Target, the ATP-dependent RNA helicase DHX8 of the Colletotrichum graminicola species complex (possibly a single domain): MSTSASGQNDNEGHRPPTPFRQIRARFDEESITVYQAYNSAIAAAAVEAQRLDASPGFKVTRMTWIKPSWAWMMYRAGYSFKDPGRERILALKMRHGDFVDLLRKGVVARRGNESRDGRGVRIQWDPERDVRLGRLQRRSIQIGTPPRYLELKRVLEERPGVGDGELIDLGLLPAEKEFEVPKDVEELLEMNLSERPYD

Starting design, a 79-residue minibinder: DVDVKKLTAEQRAELLTDAKVGLAAVEAMLDSGKPLSYSEKRAMMKIFMTMQQLIDHGDASPEDKQIKRRLVGRFLAKL

This is the structural model for those sequences.
């Protein structure tokens, strides 16, 4: 059986070549910077928590889109002048291995082939932009990640006895440690009203 | 918010005319030297994004593209 339609006639139903795909980013030896846009309430909570995945965004059921291209992110957000609620841009540093691991889970989005459950990592190739909003010939990557809450909920439902340590190892719960503040801040925030639970 | 790809050619031509008038208004406001309010910046960005969609779709002239690029540059310098 010959399904050689891809090689037989380039003139009928003319299809342009796939634009060049490239991941461009600011990075150093340890980390890559990626960007995420979201509304002011989510931005304020993320700054307060100092971690996106530990904030009220945990309650969001929608897919989260991150991008390594600064100019593409600014185009997407309209330099923060697009929406009345004002979109904010969060810059996140990821270890190289974590970024690559995320990409390994990715499935390239195809036109008209949308998943309804929003699970899994989706890859979308959009036109790259210059700083004046102009389209470049190459494509820029968008990475859609599912809400971590849905993944955590599934695991807890299937394995109700799972411990926090294992959830941290699975990447479903962030590892946290004490952030020490100066004593005057502890007093200002009334953190000194009870004793630490040590012996 | 306008998806240019869903418009007819006649609708895109009308939108292009409106966007060009908008760019002229943007240029006049920038030439005035007055500080720009937040709502004015939003209105300018909307005009830039509309024109950029028309450029991407192939409806705008090379001259329109150059005007848009120049005005976006001036807008960014004022931020």
């Amino acid at each position: 059986m010959s399904t050689s339609a891809s090689g037989q006639n380039d003139n009928e139903g003319h299809r342009p070549p796939t634009p060049f795909r490239q991941i461009r980013a600011r990075f150093d030896e340890e980390s890559i910077t990626v960007y995420q846009a979201y509304n002011s309430a989510i931005a304020a909570a993320a700054v307060e928590a100092q971690r996106l995945d530990a904030s009220p965004g945990f309650k969001v059921t929608r897919m989260t889109w991150i991008k390594p291209s600064w100019a593409w992110m600014m185009y997407r957000a309209g330099y923060s002048f697009k929406d009345p609620g004002r979109e904010r841009i969060l810059a996140l540093k990821m270890r190289h291995g974590d970024f690559v691991d995320l990409l390994r889970k990715g499935v390239v989005a195809r036109r008209g082939n949308e998943s309804r459950d929003g699970r899994g990592v989706r890859i979308q190739w959009d036109p790259e932009r210059d700083v004046r909003l102009g389209r470049l010939q190459r494509r820029s990557i968008q990475i859609g990640t599912p809400p971590r809450y849905l993944e955590l909920k599934r695991v807890l439902e299937e394995r109700p006895g799972v411990g926090d340590g294992e959830l941290i190892d699975l990447g479903l719960l962030p590892a946290e440690k004490e952030f020490e503040v100066p004593k005057d801040v502890e007093e200002l925030l009334e953190m000194n009203l009870s004793e630490r639970p040590y012996d | 918010d306008v998806d240019v790809k869903k418009l007819t050619a006649e609708q895109r031509a009308e939108l292009l005319t409106d966007a060009k008038v908008g760019l002229a208004a943007v240029e006049a406001m920038l030439d005035s030297g007055k500080p720009l309010s937040y709502s004015e910046k939003r209105a300018m960005m909307k005009i830039f994004m509309t024109m950029q969609q028309l450029i991407d779709h192939g409806d705008a002239s090379p001259e329109d593209k150059q005007i848009k690029r120049r005005l976006v540059g001036r807008f960014l310098a004022k931020l």

The site consists mostly of target loops. One presents the aromatic side chains Y79 and F81, next to the helical Y75, and another surrounds L133 with the charged R129, D130, R132 and R135. The binder meets them mainly through helices 2 and 3. All structures and outcomes here are computed, not measured, and real binding may differ. Each round mutates the best binder so far, called the parent.

## Round 1: M49→L

Binder M49, in helix 2, rests against target Y75. Introduced into the starting design, M49→L produces a predicted gain in binding. Leucine keeps Y75 and also reaches target K82. Its branched, less flexible side chain may fill this space more snugly. The mutation is carried forward.

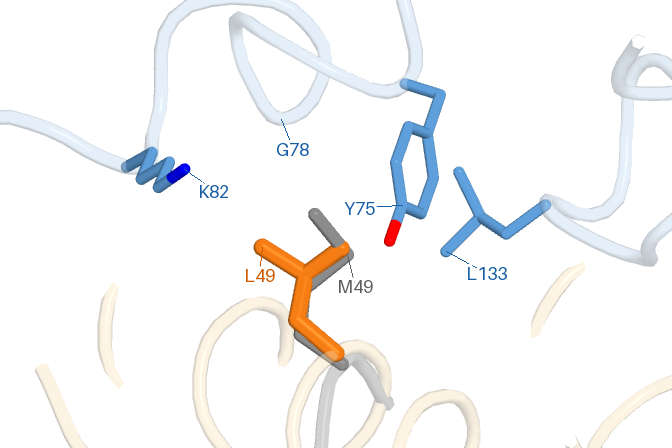
M49→L beside target Y75, G78, K82 and L133, with the old side chain gray, the new one orange and the target's residues blue. These views use one predicted model apiece and draw its polar contacts as dashes; only those that persist from model to model count as bonds in the text.

## Round 2: R74→Q

Binder R74, in helix 3, has no lasting contact with the target. The R74→Q variant is predicted to bind about as well as the parent. Glutamine makes no contact either, so the charge here seems dispensable. A salt bridge appears between binder D1 and target K82 without evident benefit, and the parent is kept.

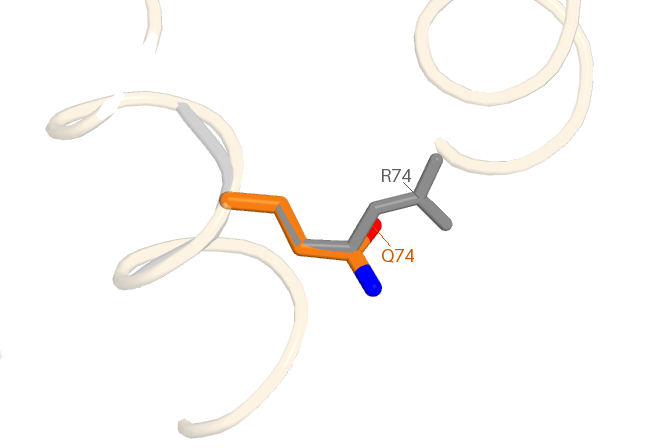
R74→Q, with the old binder laid onto the new pose and no target residue near enough to draw.

## Round 3: F75→I

Binder F75, in helix 3, lies against target F81. With F75→I, modelled binding drops sharply. The variant cannot be placed reliably on the target. Isoleucine is hydrophobic but shorter, and probably cannot replace a flat ring against F81. F75 stays.

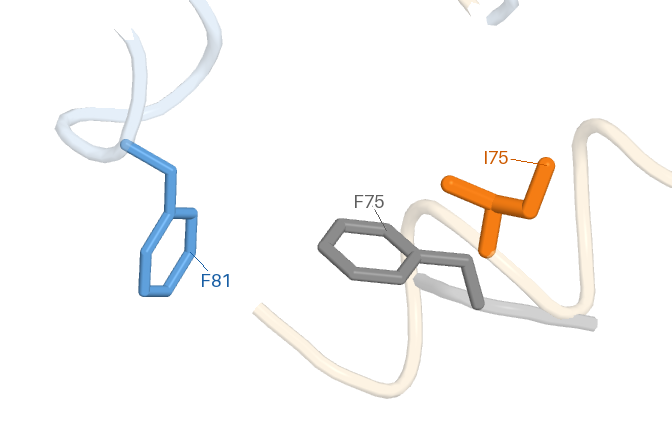
F75→I near target F81, with the variant laid onto the parent's pose.

## Round 4: V21→A/E27→Q

Binder V21 and E27 belong to helix 1, and neither steadily touches the target. If V21→A/E27→Q were made, binding would be expected to improve. The new residues also stay clear of the target, so contacts do not explain the gain, and neither mutation can be credited alone. Both enter the parent.

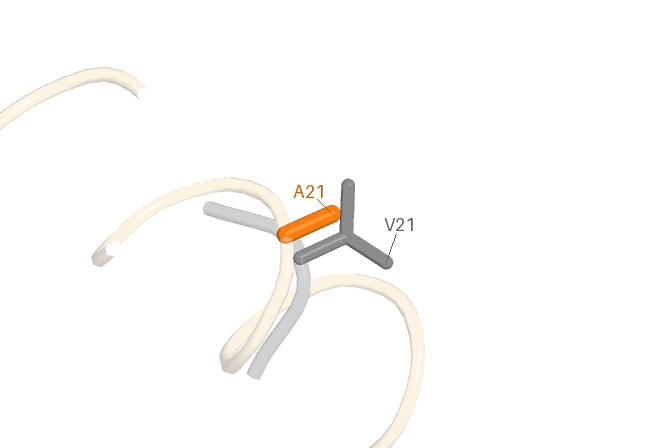
V21→A, with no target residue near enough to draw.

## Round 5: T50→I

Binder T50, in helix 2, makes no persistent target contact. In the parent, T50→I produces a predicted loss in binding. Isoleucine adds hydrophobic surface but finds no partner on the target, leaving the loss unexplained by contacts. T50 is retained.

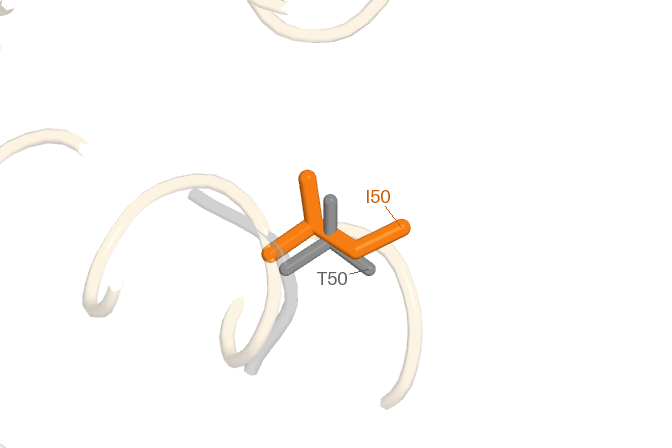
T50→I, with no target residue within drawing range.

## Round 6: K41→Y

Binder K41, in helix 2, leans on target F81. For K41→Y, the prediction is a large loss of affinity. No dependable bound arrangement emerges. Binder Y38, R42, M45, F75 and L79 already surround F81, and there may be no room for another rigid ring. The parent is unchanged.

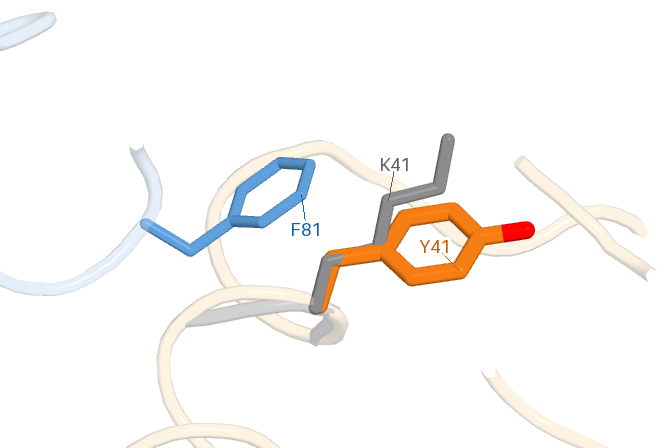
K41→Y near target F81, with the variant superposed on the parent's pose.

## Round 7: Q52→N/K68→N

Binder Q52, in helix 2, touches target L133, while binder K68, in helix 3, hydrogen-bonds to the backbone of target R132. With Q52→N/K68→N, computed binding falls steeply. N52 still touches L133 and gains a hydrogen bond to its backbone, but N68 loses hold of the target. Asparagine is plausibly too short to replace lysine, although the two effects cannot be separated. Neither mutation is kept.

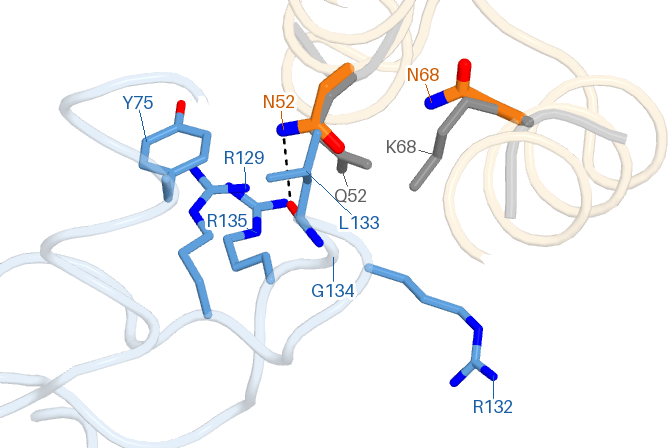
Q52→N/K68→N with target Y75, R129, R132, L133, G134 and R135.

## Round 8: A77→Q

Binder A77, in helix 3, has no steady partner on the target. Were A77→Q made, binding would be expected to improve greatly. Glutamine only grazes target G165, but other contacts shift. Binder L76 now meets target I168 and binder R69 gains a backbone hydrogen bond with target R132, while binder Y38 loses a hydrogen bond to the backbone of target G85. The gain may come more from a reseating of helix 3 than from glutamine's own contact. This variant becomes the parent.

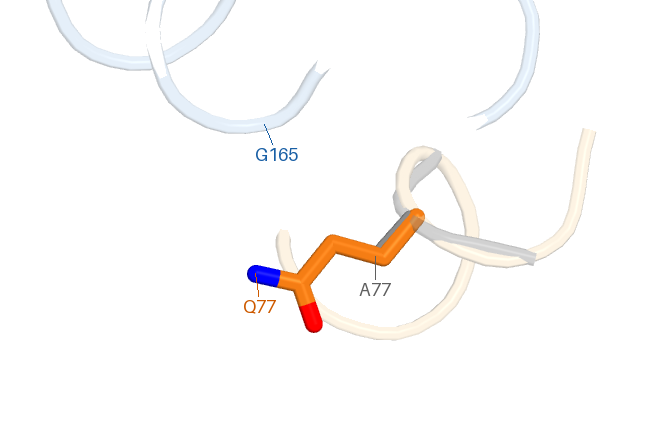
A77→Q near target G165, with the old binder laid onto the new pose.

## Round 9: D56→N

Binder D56, in helix 2, forms a salt bridge with target R129 and lies against target R135, with which it shares a backbone hydrogen bond. Introducing D56→N produces a large predicted loss in binding. The binder's position on the target becomes uncertain. Asparagine has nearly the same shape as aspartate but is neutral, which suggests that these arginines call for a negative charge. D56 stays.

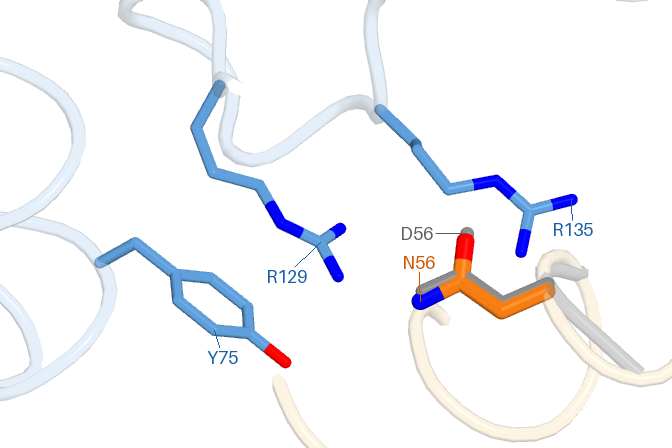
D56→N near target Y75, R129 and R135, with the variant laid onto the parent's pose.

## Round 10: Y38→H

Binder Y38, in helix 2, sits against target F81. The predicted affinity of the Y38→H variant roughly matches the parent's. Histidine keeps the contact, so a smaller, more polar ring appears sufficient. Binder R42 loses its hydrogen bond to the F81 backbone and binder D1 approaches the like-charged target D83, at no evident net cost. The mutation is not adopted.

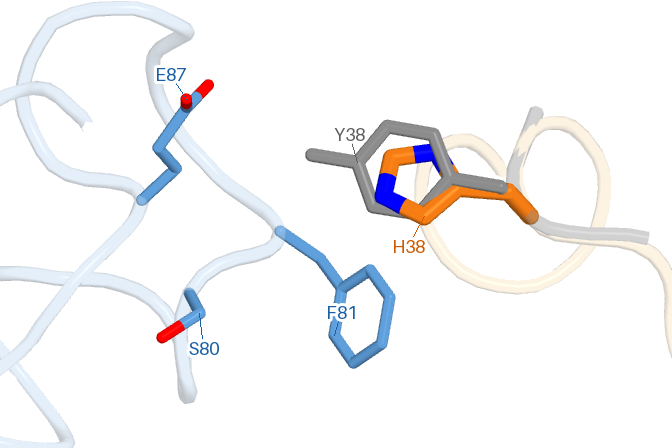
Y38→H beside target S80, F81 and E87.

## Round 11: Q77→T

Binder Q77 lightly brushes target G165. With Q77→T, modelled binding drops heavily. Threonine does not reach the target, and binder L76 parts from target I168. Alanine also lacked these contacts, so a longer side chain may be what seats this end of helix 3. Q77 is retained.

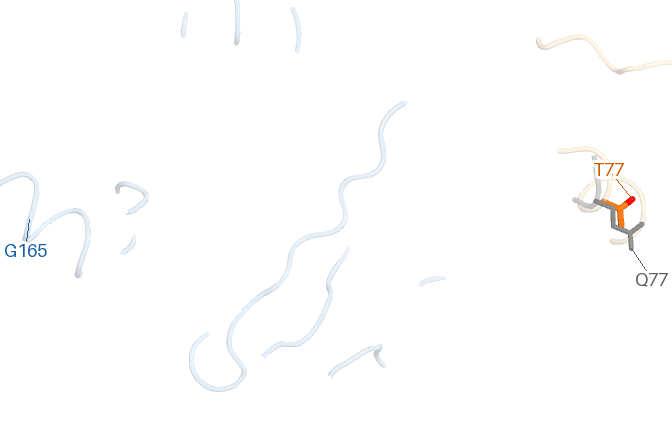
Q77→T near target G165.

## Round 12: Q52→F

Binder Q52 rests on target L133. If Q52→F were made, binding would be expected to suffer badly. The resulting complex is too uncertain to interpret. A ring might seem a good partner for leucine, but it may crowd the target loop and offers no hydrogen bonding to its polar surroundings. The parent stands.

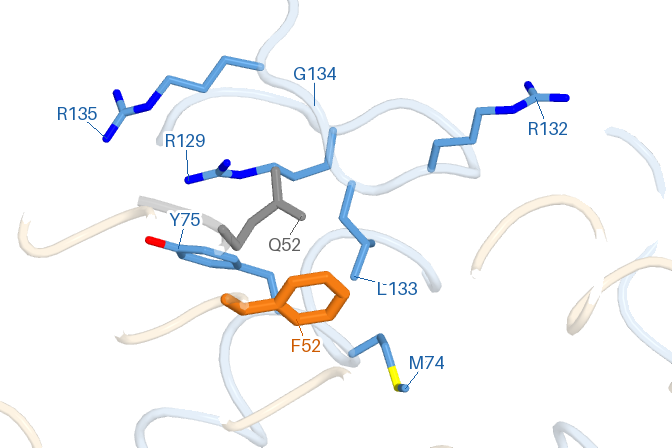
Q52→F with target M74, Y75, R129, R132, L133, G134 and R135.

## Round 13: K41→Q

Binder K41 flanks target F81. Placed in the parent, K41→Q produces no appreciable change in predicted binding. Glutamine preserves the contact. Together with the tyrosine result, this suggests that a slender, flexible side chain matters more here than a positive charge. The parent keeps K41.

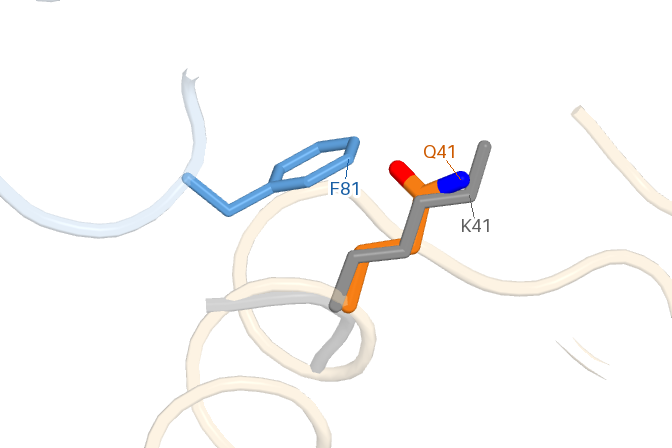
K41→Q beside target F81.

## Round 14: M45→L

Binder M45, in helix 2, spans target G78, Y79 and F81. The M45→L variant shows a large loss of predicted affinity. Leucine keeps G78 and F81 but misses Y79. Binder L49, V72 and F75 also lose contact with target K82, L133 and F81, respectively. The exchange that helped at position 49 seems to disturb the fit here, where methionine's unbranched reach is probably needed. M45 stays.

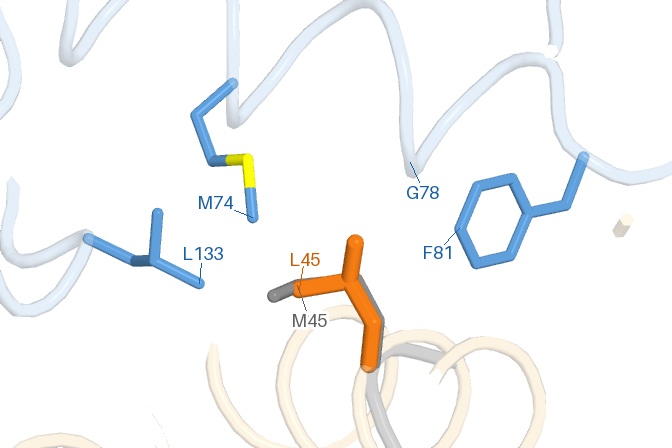
M45→L with target M74, G78, F81 and L133, the old binder laid onto the new pose.

## Round 15: L49→A

In the current parent, binder L49 touches target Y75, K82 and L133. With L49→A, computed binding falls sharply. No trustworthy placement is found. Alanine probably leaves a gap between the two target loops that leucine, and less well methionine, can fill. L49 is kept.

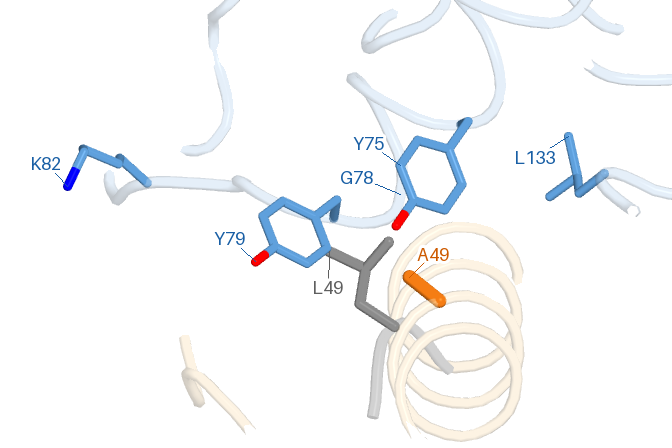
L49→A among target Y75, G78, Y79, K82 and L133.

## Round 16: K68→R

Binder K68 donates a hydrogen bond to the backbone of target R132. Were K68→R made, binding would be expected to weaken. Arginine retains both the charge and the bond, so the contacts give no clear reason. Its broader tip may fit less comfortably against the loop. K68 stays.

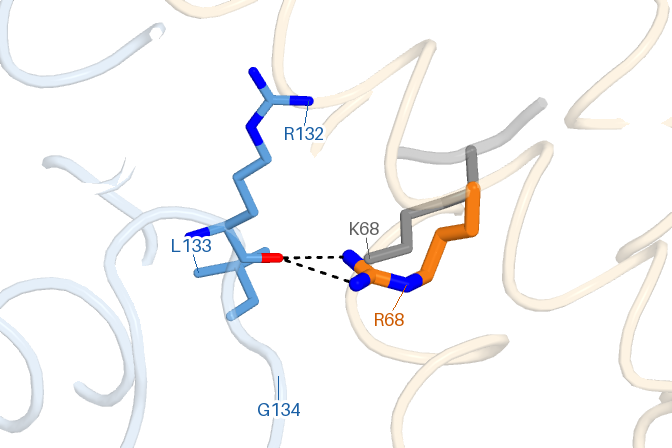
K68→R beside target R132, L133 and G134.

## Round 17: F75→S

The ring of binder F75 adjoins target F81. Introduced into the parent, F75→S produces a large predicted loss in binding. Serine makes no steady target contact, and binder R42 loses its hydrogen bond to the F81 backbone. As with isoleucine, the likely cause is removal of the large aromatic surface. The mutation is discarded.

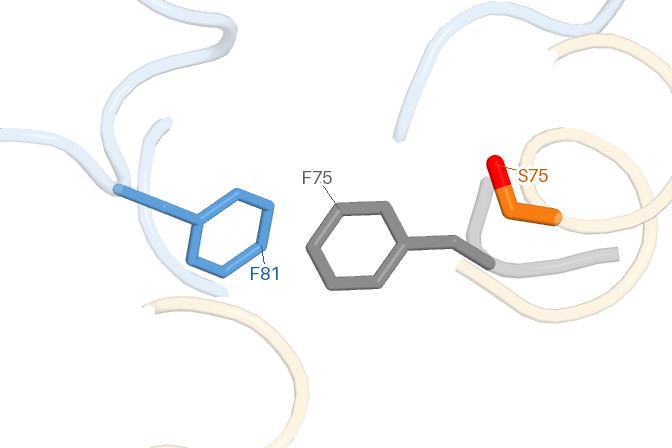
F75→S near target F81.

## Round 18: L49→Q

Binder L49 sits among target Y75, K82 and L133. For L49→Q, predicted affinity is far below the parent's. Glutamine hydrogen-bonds to the Y75 backbone but gives up leucine's nonpolar contacts, and binder R42 again loses its bond to the target F81 backbone. The position appears to need hydrophobic bulk, which a hydrogen bond does not replace. L49 is retained.

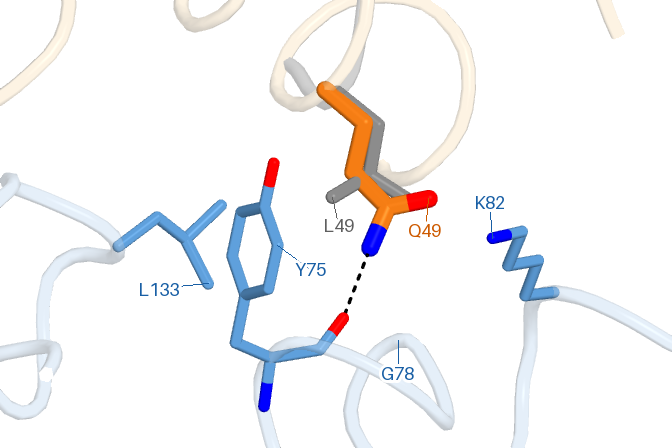
L49→Q among target Y75, G78, K82 and L133.

## The final design and what the target favors

The best design carries V21→A/E27→Q/M49→L/A77→Q. Its interface is modelled with confidence, and it is predicted to bind far better than the starting design.

Final sequence: DVDVKKLTAEQRAELLTDAKAGLAAVQAMLDSGKPLSYSEKRAMMKIFLTMQQLIDHGDASPEDKQIKRRLVGRFLQKL

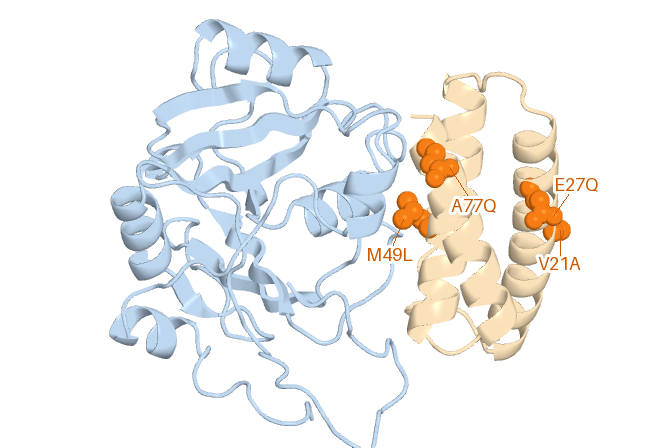
The whole final complex, with the target pale blue, the binder pale orange and the side chains that differ from the start as orange spheres.

The predictions favor a close hydrophobic fit around target Y75, Y79, F81 and L133. In the binder, this means an unbranched methionine at 45, leucine at 49 and phenylalanine at 75. The rim around target F81 is more tolerant, accepting tyrosine or histidine at binder position 38 and lysine or glutamine at 41.

Against the target's arginine-rich loop, the predictions favor a negative charge at binder position 56, lysine at 68 and glutamine over phenylalanine at 52. Binder R42, which hydrogen-bonds to the target F81 and K82 backbone, and binder R69, which pairs with target D130, also contribute contacts but are untested. Glutamine is preferred to alanine or threonine at binder position 77, where it accompanies contact between binder L76 and target I168.

The changes to avoid in the binder, according to the predictions, are added rings at 41 or 52, leucine at 45, small or polar residues at 49, isoleucine at 50, a neutralized 56, arginine at 68 and loss of the ring at 75.